Mutational analysis of a nanobody against the Fe-S assembly protein IscX

The target is IscX from a Rhodospirillaceae bacterium: MDWEDYDAIGVALAETFPNANHLTISEGDLVRLVLSLPGFTGGTEPDRRALAAVSYAWIAAVEGPDDSSPYESKA

The starting binder is a nanobody, numbered sequentially rather than by an antibody scheme: EVQLVESGGGLVQPGGSLRLSCVGSGRTDDIFLTGWYRQAPGQEPEFLARITSKGIIGYADSVKGRFTISRDLAKSTVYLQMDYLKPEDTAVYYCNALLKSTPEYAWGQGTQVTVSS

Here is the predicted structure of the unmutated complex.
Amino acid sequence: MDWEDYDAIGVALAETFPNANHLTISEGDLVRLVLSLPGFTGGTEPDRRALAAVSYAWIAAVEGPDDSSPYESKA
Amino acid sequence: EVQLVESGGGLVQPGGSLRLSCVGSGRTDDIFLTGWYRQAPGQEPEFLARITSKGIIGYADSVKGRFTISRDLAKSTVYLQMDYLKPEDTAVYYCNALLKSTPEYAWGQGTQVTVSS
Repeated sequence: MDWEDYDAIGVALAETFPNANHLTISEGDLVRLVLSLPGFTGGTEPDRRALAAVSYAWIAAVEGPDDSSPYESKA
Repeated sequence: EVQLVESGGGLVQPGGSLRLSCVGSGRTDDIFLTGWYRQAPGQEPEFLARITSKGIIGYADSVKGRFTISRDLAKSTVYLQMDYLKPEDTAVYYCNALLKSTPEYAWGQGTQVTVSS
């Protein structure tokens, strides 16, 4: 599992660290948690896009899928 | 394609209050969450608060109890209410959005908050 596998990383974070705060975690701590996942083989220096994608995937795994937005709710 | 504009900053005395606004435009349906950050000169950016599309809110411990994130969906606006302001709250405040389609962050240009007597 590498930084490109952000959906799998997100699920793994939700399962492995159910008590970690997916909304308030620092970027450095996020990297540390991902590097600690069983079967993770990615490098220690992810780019910003990789971190954004992992953040998205982790939050989605914890909160569930959602088509709404913080800025709109109209259908 | 997503644009964020912060406003509401200014000069305020210690103990005072300000409400910042983050107005979204363009493809706001692509925004998964939005957050507030601040950066003082010579320091790294600091996370303050975040709200997801489901309305789930997280605060940094340093501002919990003093800062409140909220939203007005009719105005496409996310707010940061800041109470009991202190000189150490002086910084440029930014909002950002995590986009569903890329995914990546989009940032506003920032608004200055100065807390001084």

The site on the target comprises a helical face bearing Ala52, Tyr56, Ile59 and Glu63, a loop containing Leu23, and a second loop running from Gly64 through Asp66, Pro70 and Tyr71 to Ser73. All structures and effects described here come from comparing computed models, and none is measured. Each mutant is built on and compared with the reference, the best design up to that point.

Mutating Ser53 to Arg and Ile56 to Phe in CDR2 is predicted to strengthen binding. Ser53 hydrogen-bonds to target Asp66, whereas the longer, positive arginine forms a salt bridge with target Glu63 and a hydrogen bond to the Gly64 backbone. Phe56 keeps the isoleucine's contact with target Glu63 but loses Leu23. Charge pairing with this acidic patch plausibly contributes, and both mutations enter the reference.

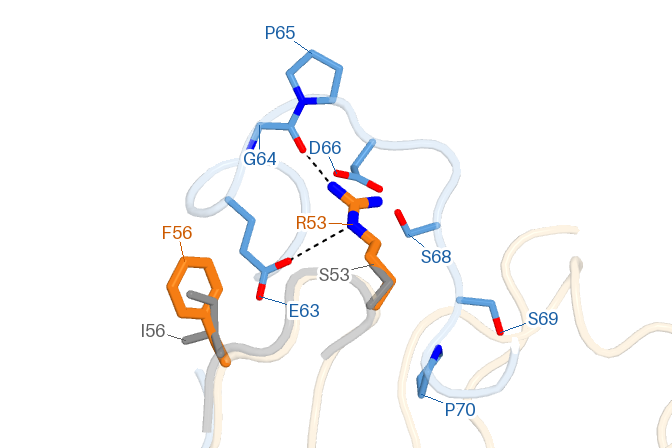
Ser53 to Arg and Ile56 to Phe near target Glu63, Gly64 and Asp66, with old side chains gray, new ones orange and target residues blue. Dashes in these pictures mark polar contacts in a single prediction; a bond that most other predictions lack is treated as absent in the text.

With Thr34 to Met and Pro103 to Ile, predicted affinity is much lower. Thr34 hydrogen-bonds to and rests against target Tyr71, while methionine finds no stable partner. Ile103 exchanges target Tyr6 for Ala52. The binder also shifts, and its Thr28 loses hold of target Ser69, Tyr71 and Glu72, suggesting that CDR1 is unseated.

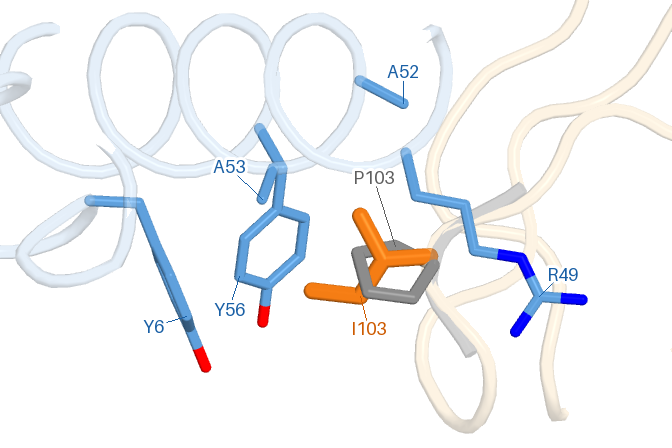
Pro103 to Ile near target Tyr6, Ala52 and Tyr56, with the old binder overlaid on the new pose.

The mutant combining Thr34 to Gln with Lys54 to Asn is predicted to bind far worse. Glutamine preserves the interactions with target Tyr71. Lys54, however, lies along target Glu63 and Asp66 and bonds to the Glu63 backbone, and the shorter, neutral asparagine only grazes Glu63. The salt bridge from binder Arg53 and the CDR1 bonds to target Glu72 also disappear.

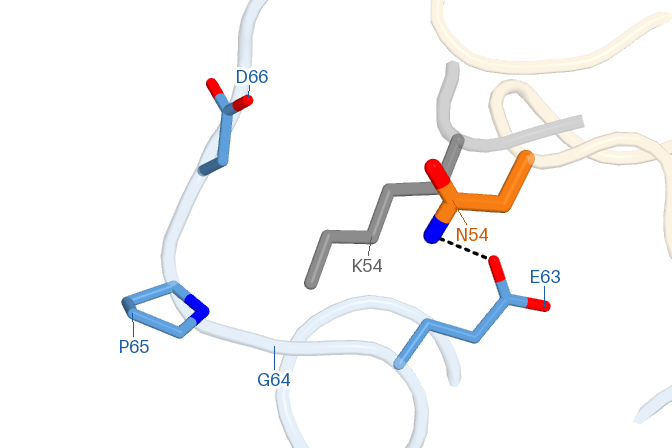
Lys54 to Asn beside target Glu63 and Asp66.

Changing Asp29 to Ser and Phe32 to Leu is predicted to be severely damaging. No reliable complex emerges, so the new contacts are unknown. In the reference, Asp29 bonds through its backbone to target Glu72, and Phe32 covers target Tyr56, Ile59 and Ala60. Leucine may be too small for that hydrophobic surface.

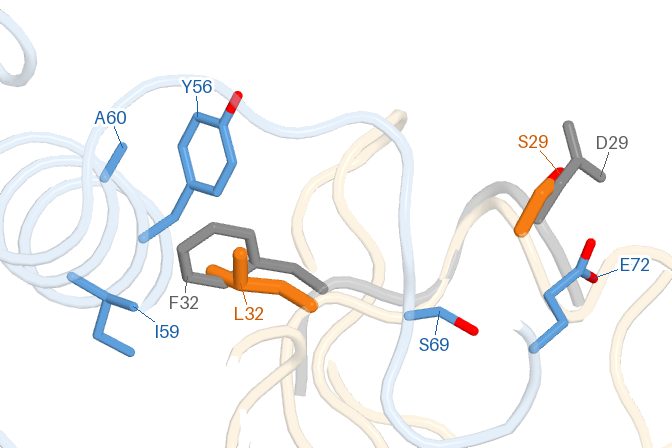
Asp29 to Ser and Phe32 to Leu, with target Tyr56, Ile59, Ala60 and Glu72.

Leu33 to Ile together with Arg50 to Glu is expected to reduce affinity sharply. The model again cannot place the binder with confidence. Leu33 has only marginal target contact, but Arg50 lies against target Leu23 and hydrogen-bonds to its backbone. Glutamate cannot donate such a bond and brings negative charge toward an acidic protein, which may explain the result.

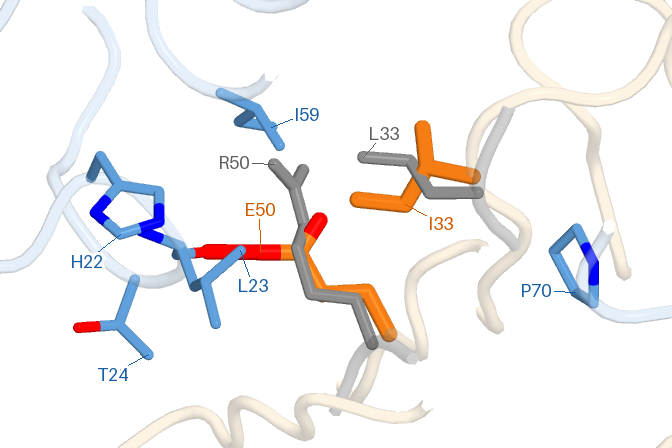
Leu33 to Ile and Arg50 to Glu, with target Leu23, Ile59 and Pro70.

Predicted affinity is lower for Arg50 to Lys with Ile51 to Thr. Lysine retains both the bond and the packing at target Leu23, and position 51 stays at the fringe of target Pro70. Binder Pro103 loses target Tyr6, but otherwise the contacts offer little explanation.

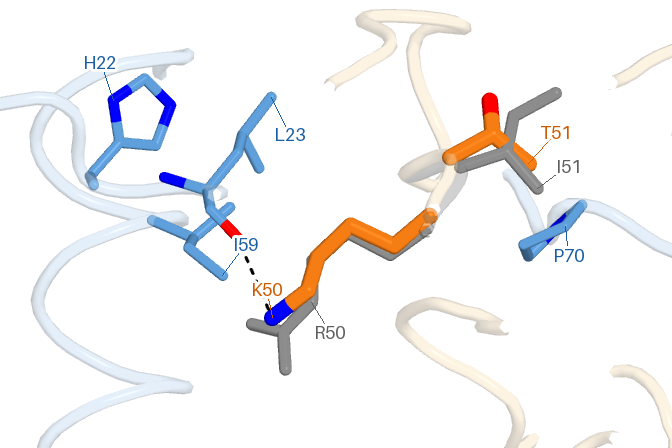
Arg50 to Lys and Ile51 to Thr, with target Leu23 and Pro70.

The mutant carrying Thr34 to Val and Pro103 to Lys is predicted to bind better. Valine, similar in shape to threonine but nonpolar, gives up the hydrogen bond to target Tyr71 and packs against both Pro70 and Tyr71. Lys103 keeps the proline's target partners, Tyr6, Ala53 and Tyr56. Binder Leu98 loses target Ala52, but framework Leu4 and Cys22 now reach target Tyr71, and framework Arg71 bonds to the target Ser69 backbone. The target loop seems to settle more snugly, and this mutant becomes the reference.

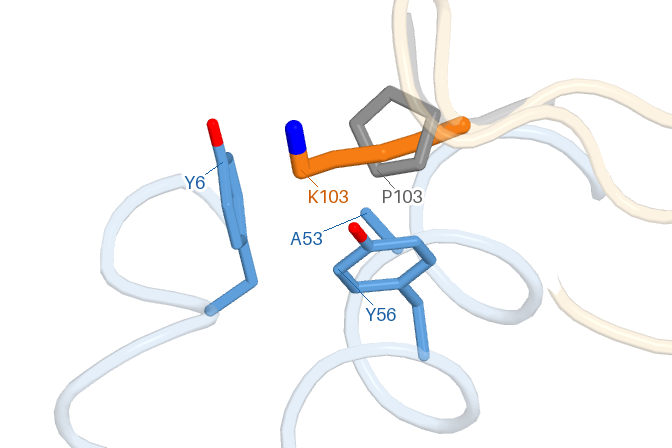
Pro103 to Lys among target Tyr6, Ala53 and Tyr56.

Thr102 to Ala and Glu104 to Phe are predicted to be tolerated, with essentially no change in binding. Position 102 is peripheral with either residue. Glu104 forms a salt bridge with target Arg49, which phenylalanine replaces with packing on target Arg48, Arg49 and Ala52. The broader contact may offset the lost charge pair, and the reference is retained.

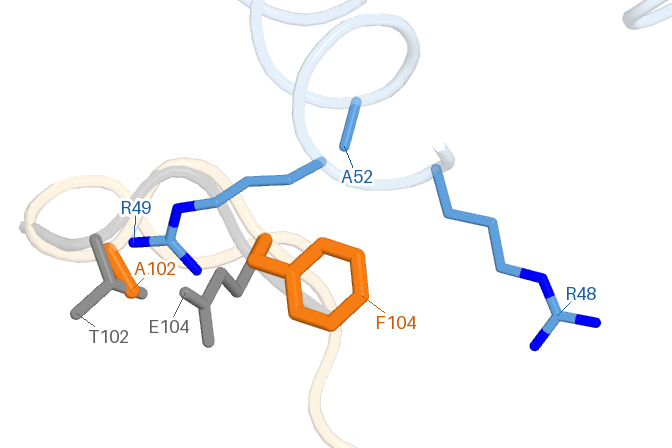
Thr102 to Ala and Glu104 to Phe beside target Arg48, Arg49 and Ala52.

Mutating Val34 to Ile and Phe56 to Met is predicted to weaken binding. Both keep their target partners, Pro70 and Tyr71 for position 34 and Glu63 for position 56. However, binder Leu4 loses target Tyr71, and binder Asp29 loses its bond to target Glu72. The extra carbon of isoleucine may displace the loop, consistent with the poor showing of the larger methionine and glutamine here.

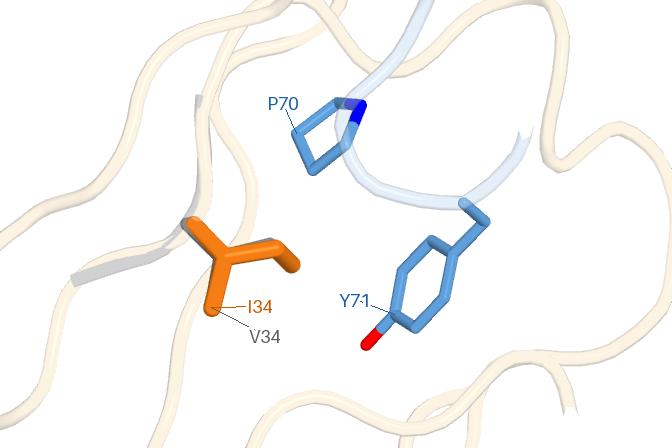
Val34 to Ile against target Pro70 and Tyr71.

For Leu33 to Phe with Thr52 to Ala, predicted affinity is far lower. Phe33 gains packing on target Ile59. Thr52 sits against target Leu23 and Glu63 and hydrogen-bonds to the latter, whereas alanine lacks the hydroxyl and scarcely reaches either. Binder Lys54 also loses its packing on target Glu63, and binder Val34 parts from Pro70, so the disturbance appears to spread.

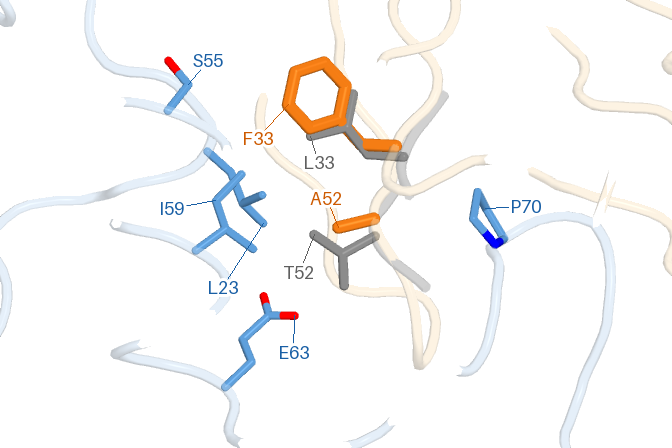
Leu33 to Phe and Thr52 to Ala, with target Leu23, Ile59 and Glu63.

Arg53 to Tyr paired with Glu104 to Gly is expected to reduce affinity. Tyrosine spreads over the target loop from Glu63 to Asp66 and keeps the bond to the Gly64 backbone, but cannot form the salt bridge with Glu63. Glycine abandons target Arg49 with no replacement packing. Either lost charge pair could matter.

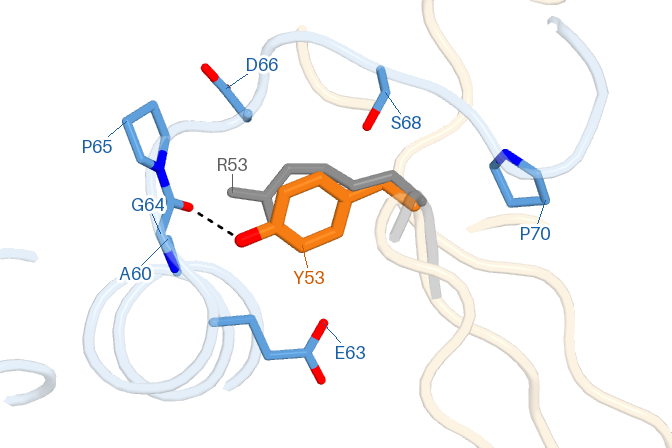
Arg53 to Tyr near target Glu63, Gly64, Pro65 and Asp66.

A mutant with Phe32 to Val and Lys54 to His is predicted to bind much worse. Valine reaches target Tyr56 but leaves Ile59 and Ala60, supporting the idea that this surface needs a large side chain. Histidine hydrogen-bonds to target Glu63 but loses Asp66, and the salt bridge from binder Arg53 moves from Glu63 to Asp66. Binder Arg71 also releases target Ser69 and Pro70.

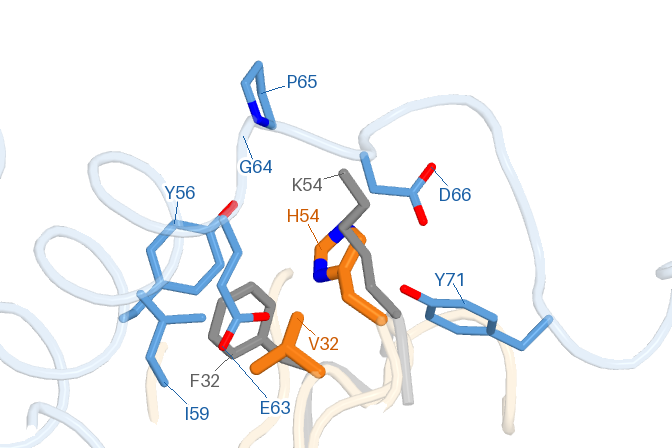
Phe32 to Val and Lys54 to His, with target Tyr56, Ile59, Glu63 and Asp66.

Leu33 to Ser and Leu98 to Pro are together predicted to be highly damaging. The complex is too uncertain for new contacts to be read. Leu98 normally rests on target Tyr56, while Leu33 contributes little directly. Proline could distort the base of CDR3, and serine could remove hydrophobic support from CDR1.

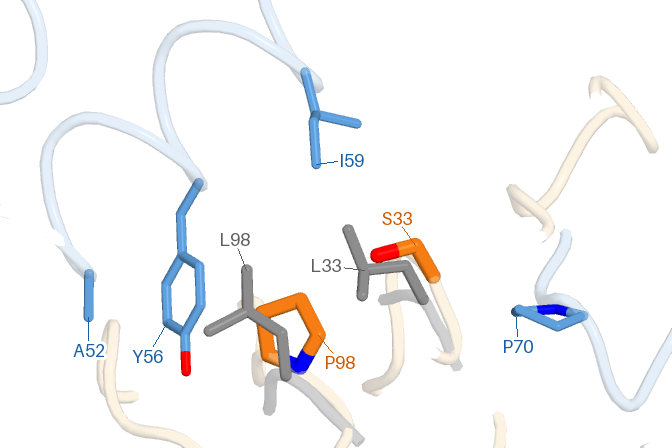
Leu33 to Ser and Leu98 to Pro, with target Tyr56, Ile59 and Pro70.

Predicted affinity is lower when Arg53 to Tyr is combined with Phe56 to Tyr. Position 56 still lies against target Glu63, and its new hydroxyl finds no partner on the target. Tyr53 again lacks the Glu63 salt bridge, although binder Lys54 gains one with target Asp66. Since both mutants with Tyr53 decline, arginine is probably preferred.

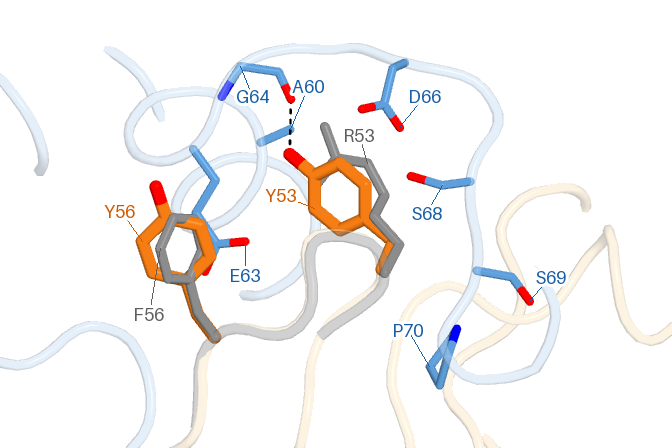
Arg53 to Tyr and Phe56 to Tyr near target Glu63, Gly64 and Asp66.

The combination of Asp29 to Val and Arg50 to Gln is predicted to weaken binding greatly. Valine keeps the backbone bond to target Glu72 and removes a clash of like charges, while glutamine keeps the interactions with target Leu23. Binder Arg71 loses its bond to target Ser69, but the contacts hardly account for so large a drop. Every replacement of Arg50 occurs in a poorer mutant, hinting that its guanidinium group matters.

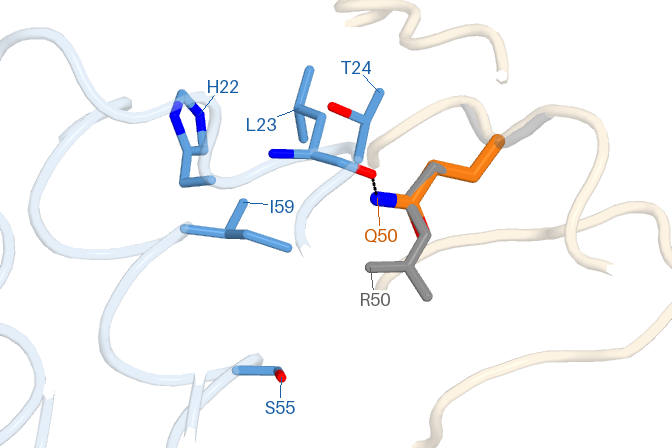
Arg50 to Gln near target His22, Leu23 and Thr24.

Mutating Thr52 to Asn and Arg53 to Ala is expected to reduce affinity substantially. Asparagine still hydrogen-bonds to target Glu63 but loses the threonine's packing there and on Leu23. Alanine contacts only target Ser68 and Ser69, forfeiting the salt bridge and the bonds to the Gly64 and Asp66 backbone. Binder Arg50 also packs less on target Leu23, so CDR2 appears to loosen broadly.

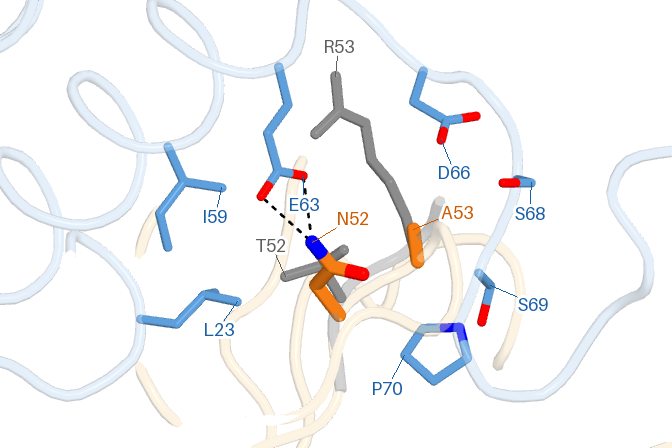
Thr52 to Asn and Arg53 to Ala, with target Leu23, Glu63, Asp66 and Ser69.

With Asp29 to Leu and Tyr105 to Phe, predicted affinity is about the same. Leucine trades a backbone bond and an unfavorable charge near target Glu72 for packing on target Glu72 and Lys74. Phe105 meets target Ala52 just as tyrosine does, so the hydroxyl seems dispensable. The reference stays unchanged.

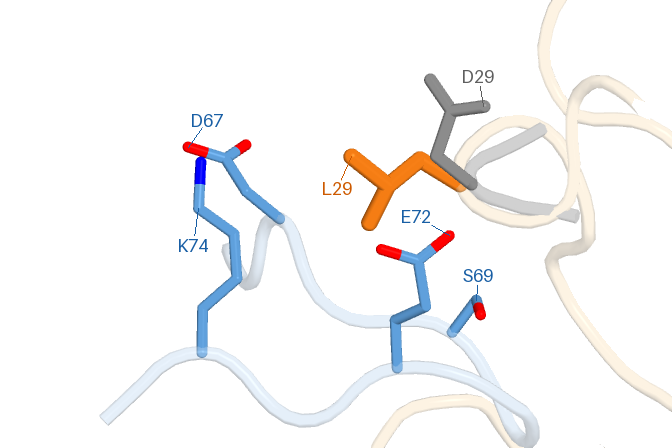
Asp29 to Leu beside target Glu72 and Lys74.

Ile31 to Thr with Leu98 to Phe is predicted to be strongly damaging. Threonine gains a hydrogen bond to target Ser69 and keeps Tyr71, but loses the isoleucine's nonpolar contact with Pro70. Phe98 adds target Ala52 to its contact with Tyr56, while binder Lys100 loses Tyr56 and its bonds to the target backbone at Asp67 and Ser68. The larger ring may crowd this lysine out.

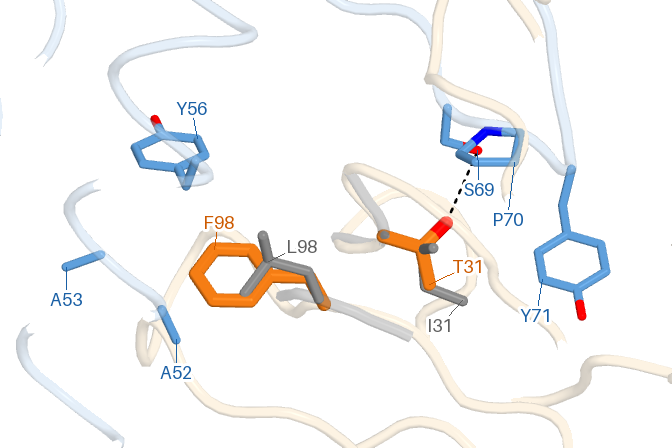
Ile31 to Thr and Leu98 to Phe, with target Ala52, Tyr56, Pro70 and Tyr71.

The best design overall carries Thr34 to Val, Ser53 to Arg, Ile56 to Phe and Pro103 to Lys. It is predicted to bind far better than the starting nanobody, with a confidently modelled interface. Its sequence is: EVQLVESGGGLVQPGGSLRLSCVGSGRTDDIFLVGWYRQAPGQEPEFLARITRKGFIGYADSVKGRFTISRDLAKSTVYLQMDYLKPEDTAVYYCNALLKSTKEYAWGQGTQVTVSS

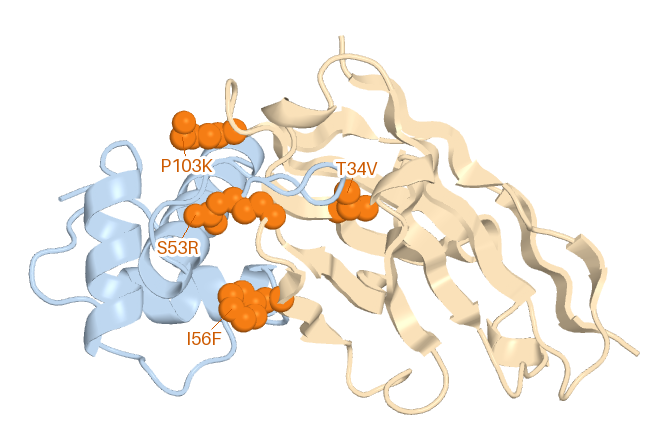
The final complex, with the target pale blue, the binder pale orange and side chains that differ from the start as orange spheres.

Because the mutations come in pairs, preferences at single positions remain inferences. Around target Pro70 and Tyr71, the predictions favor close nonpolar packing from binder Ile31, a compact Val34 and the adjacent framework. On the helix bearing target Tyr56, Ile59 and Ala60, they favor a large aromatic at binder position 32 and leucine at 98, leaving room for Lys100, with Lys103 alongside. At target Glu63 and Asp66 they favor the long, positive Arg53 and Lys54, supported by Thr52 and Phe56, while target Leu23 is best met by binder Arg50.

Binder positions 29, 102, 104 and 105 appear more permissive. The predictions argue against enlarging position 34, shrinking position 32, removing positive charge from CDR2, and replacing Arg50, Thr52, Leu33 or Leu98, even where the substitute makes a new contact of its own.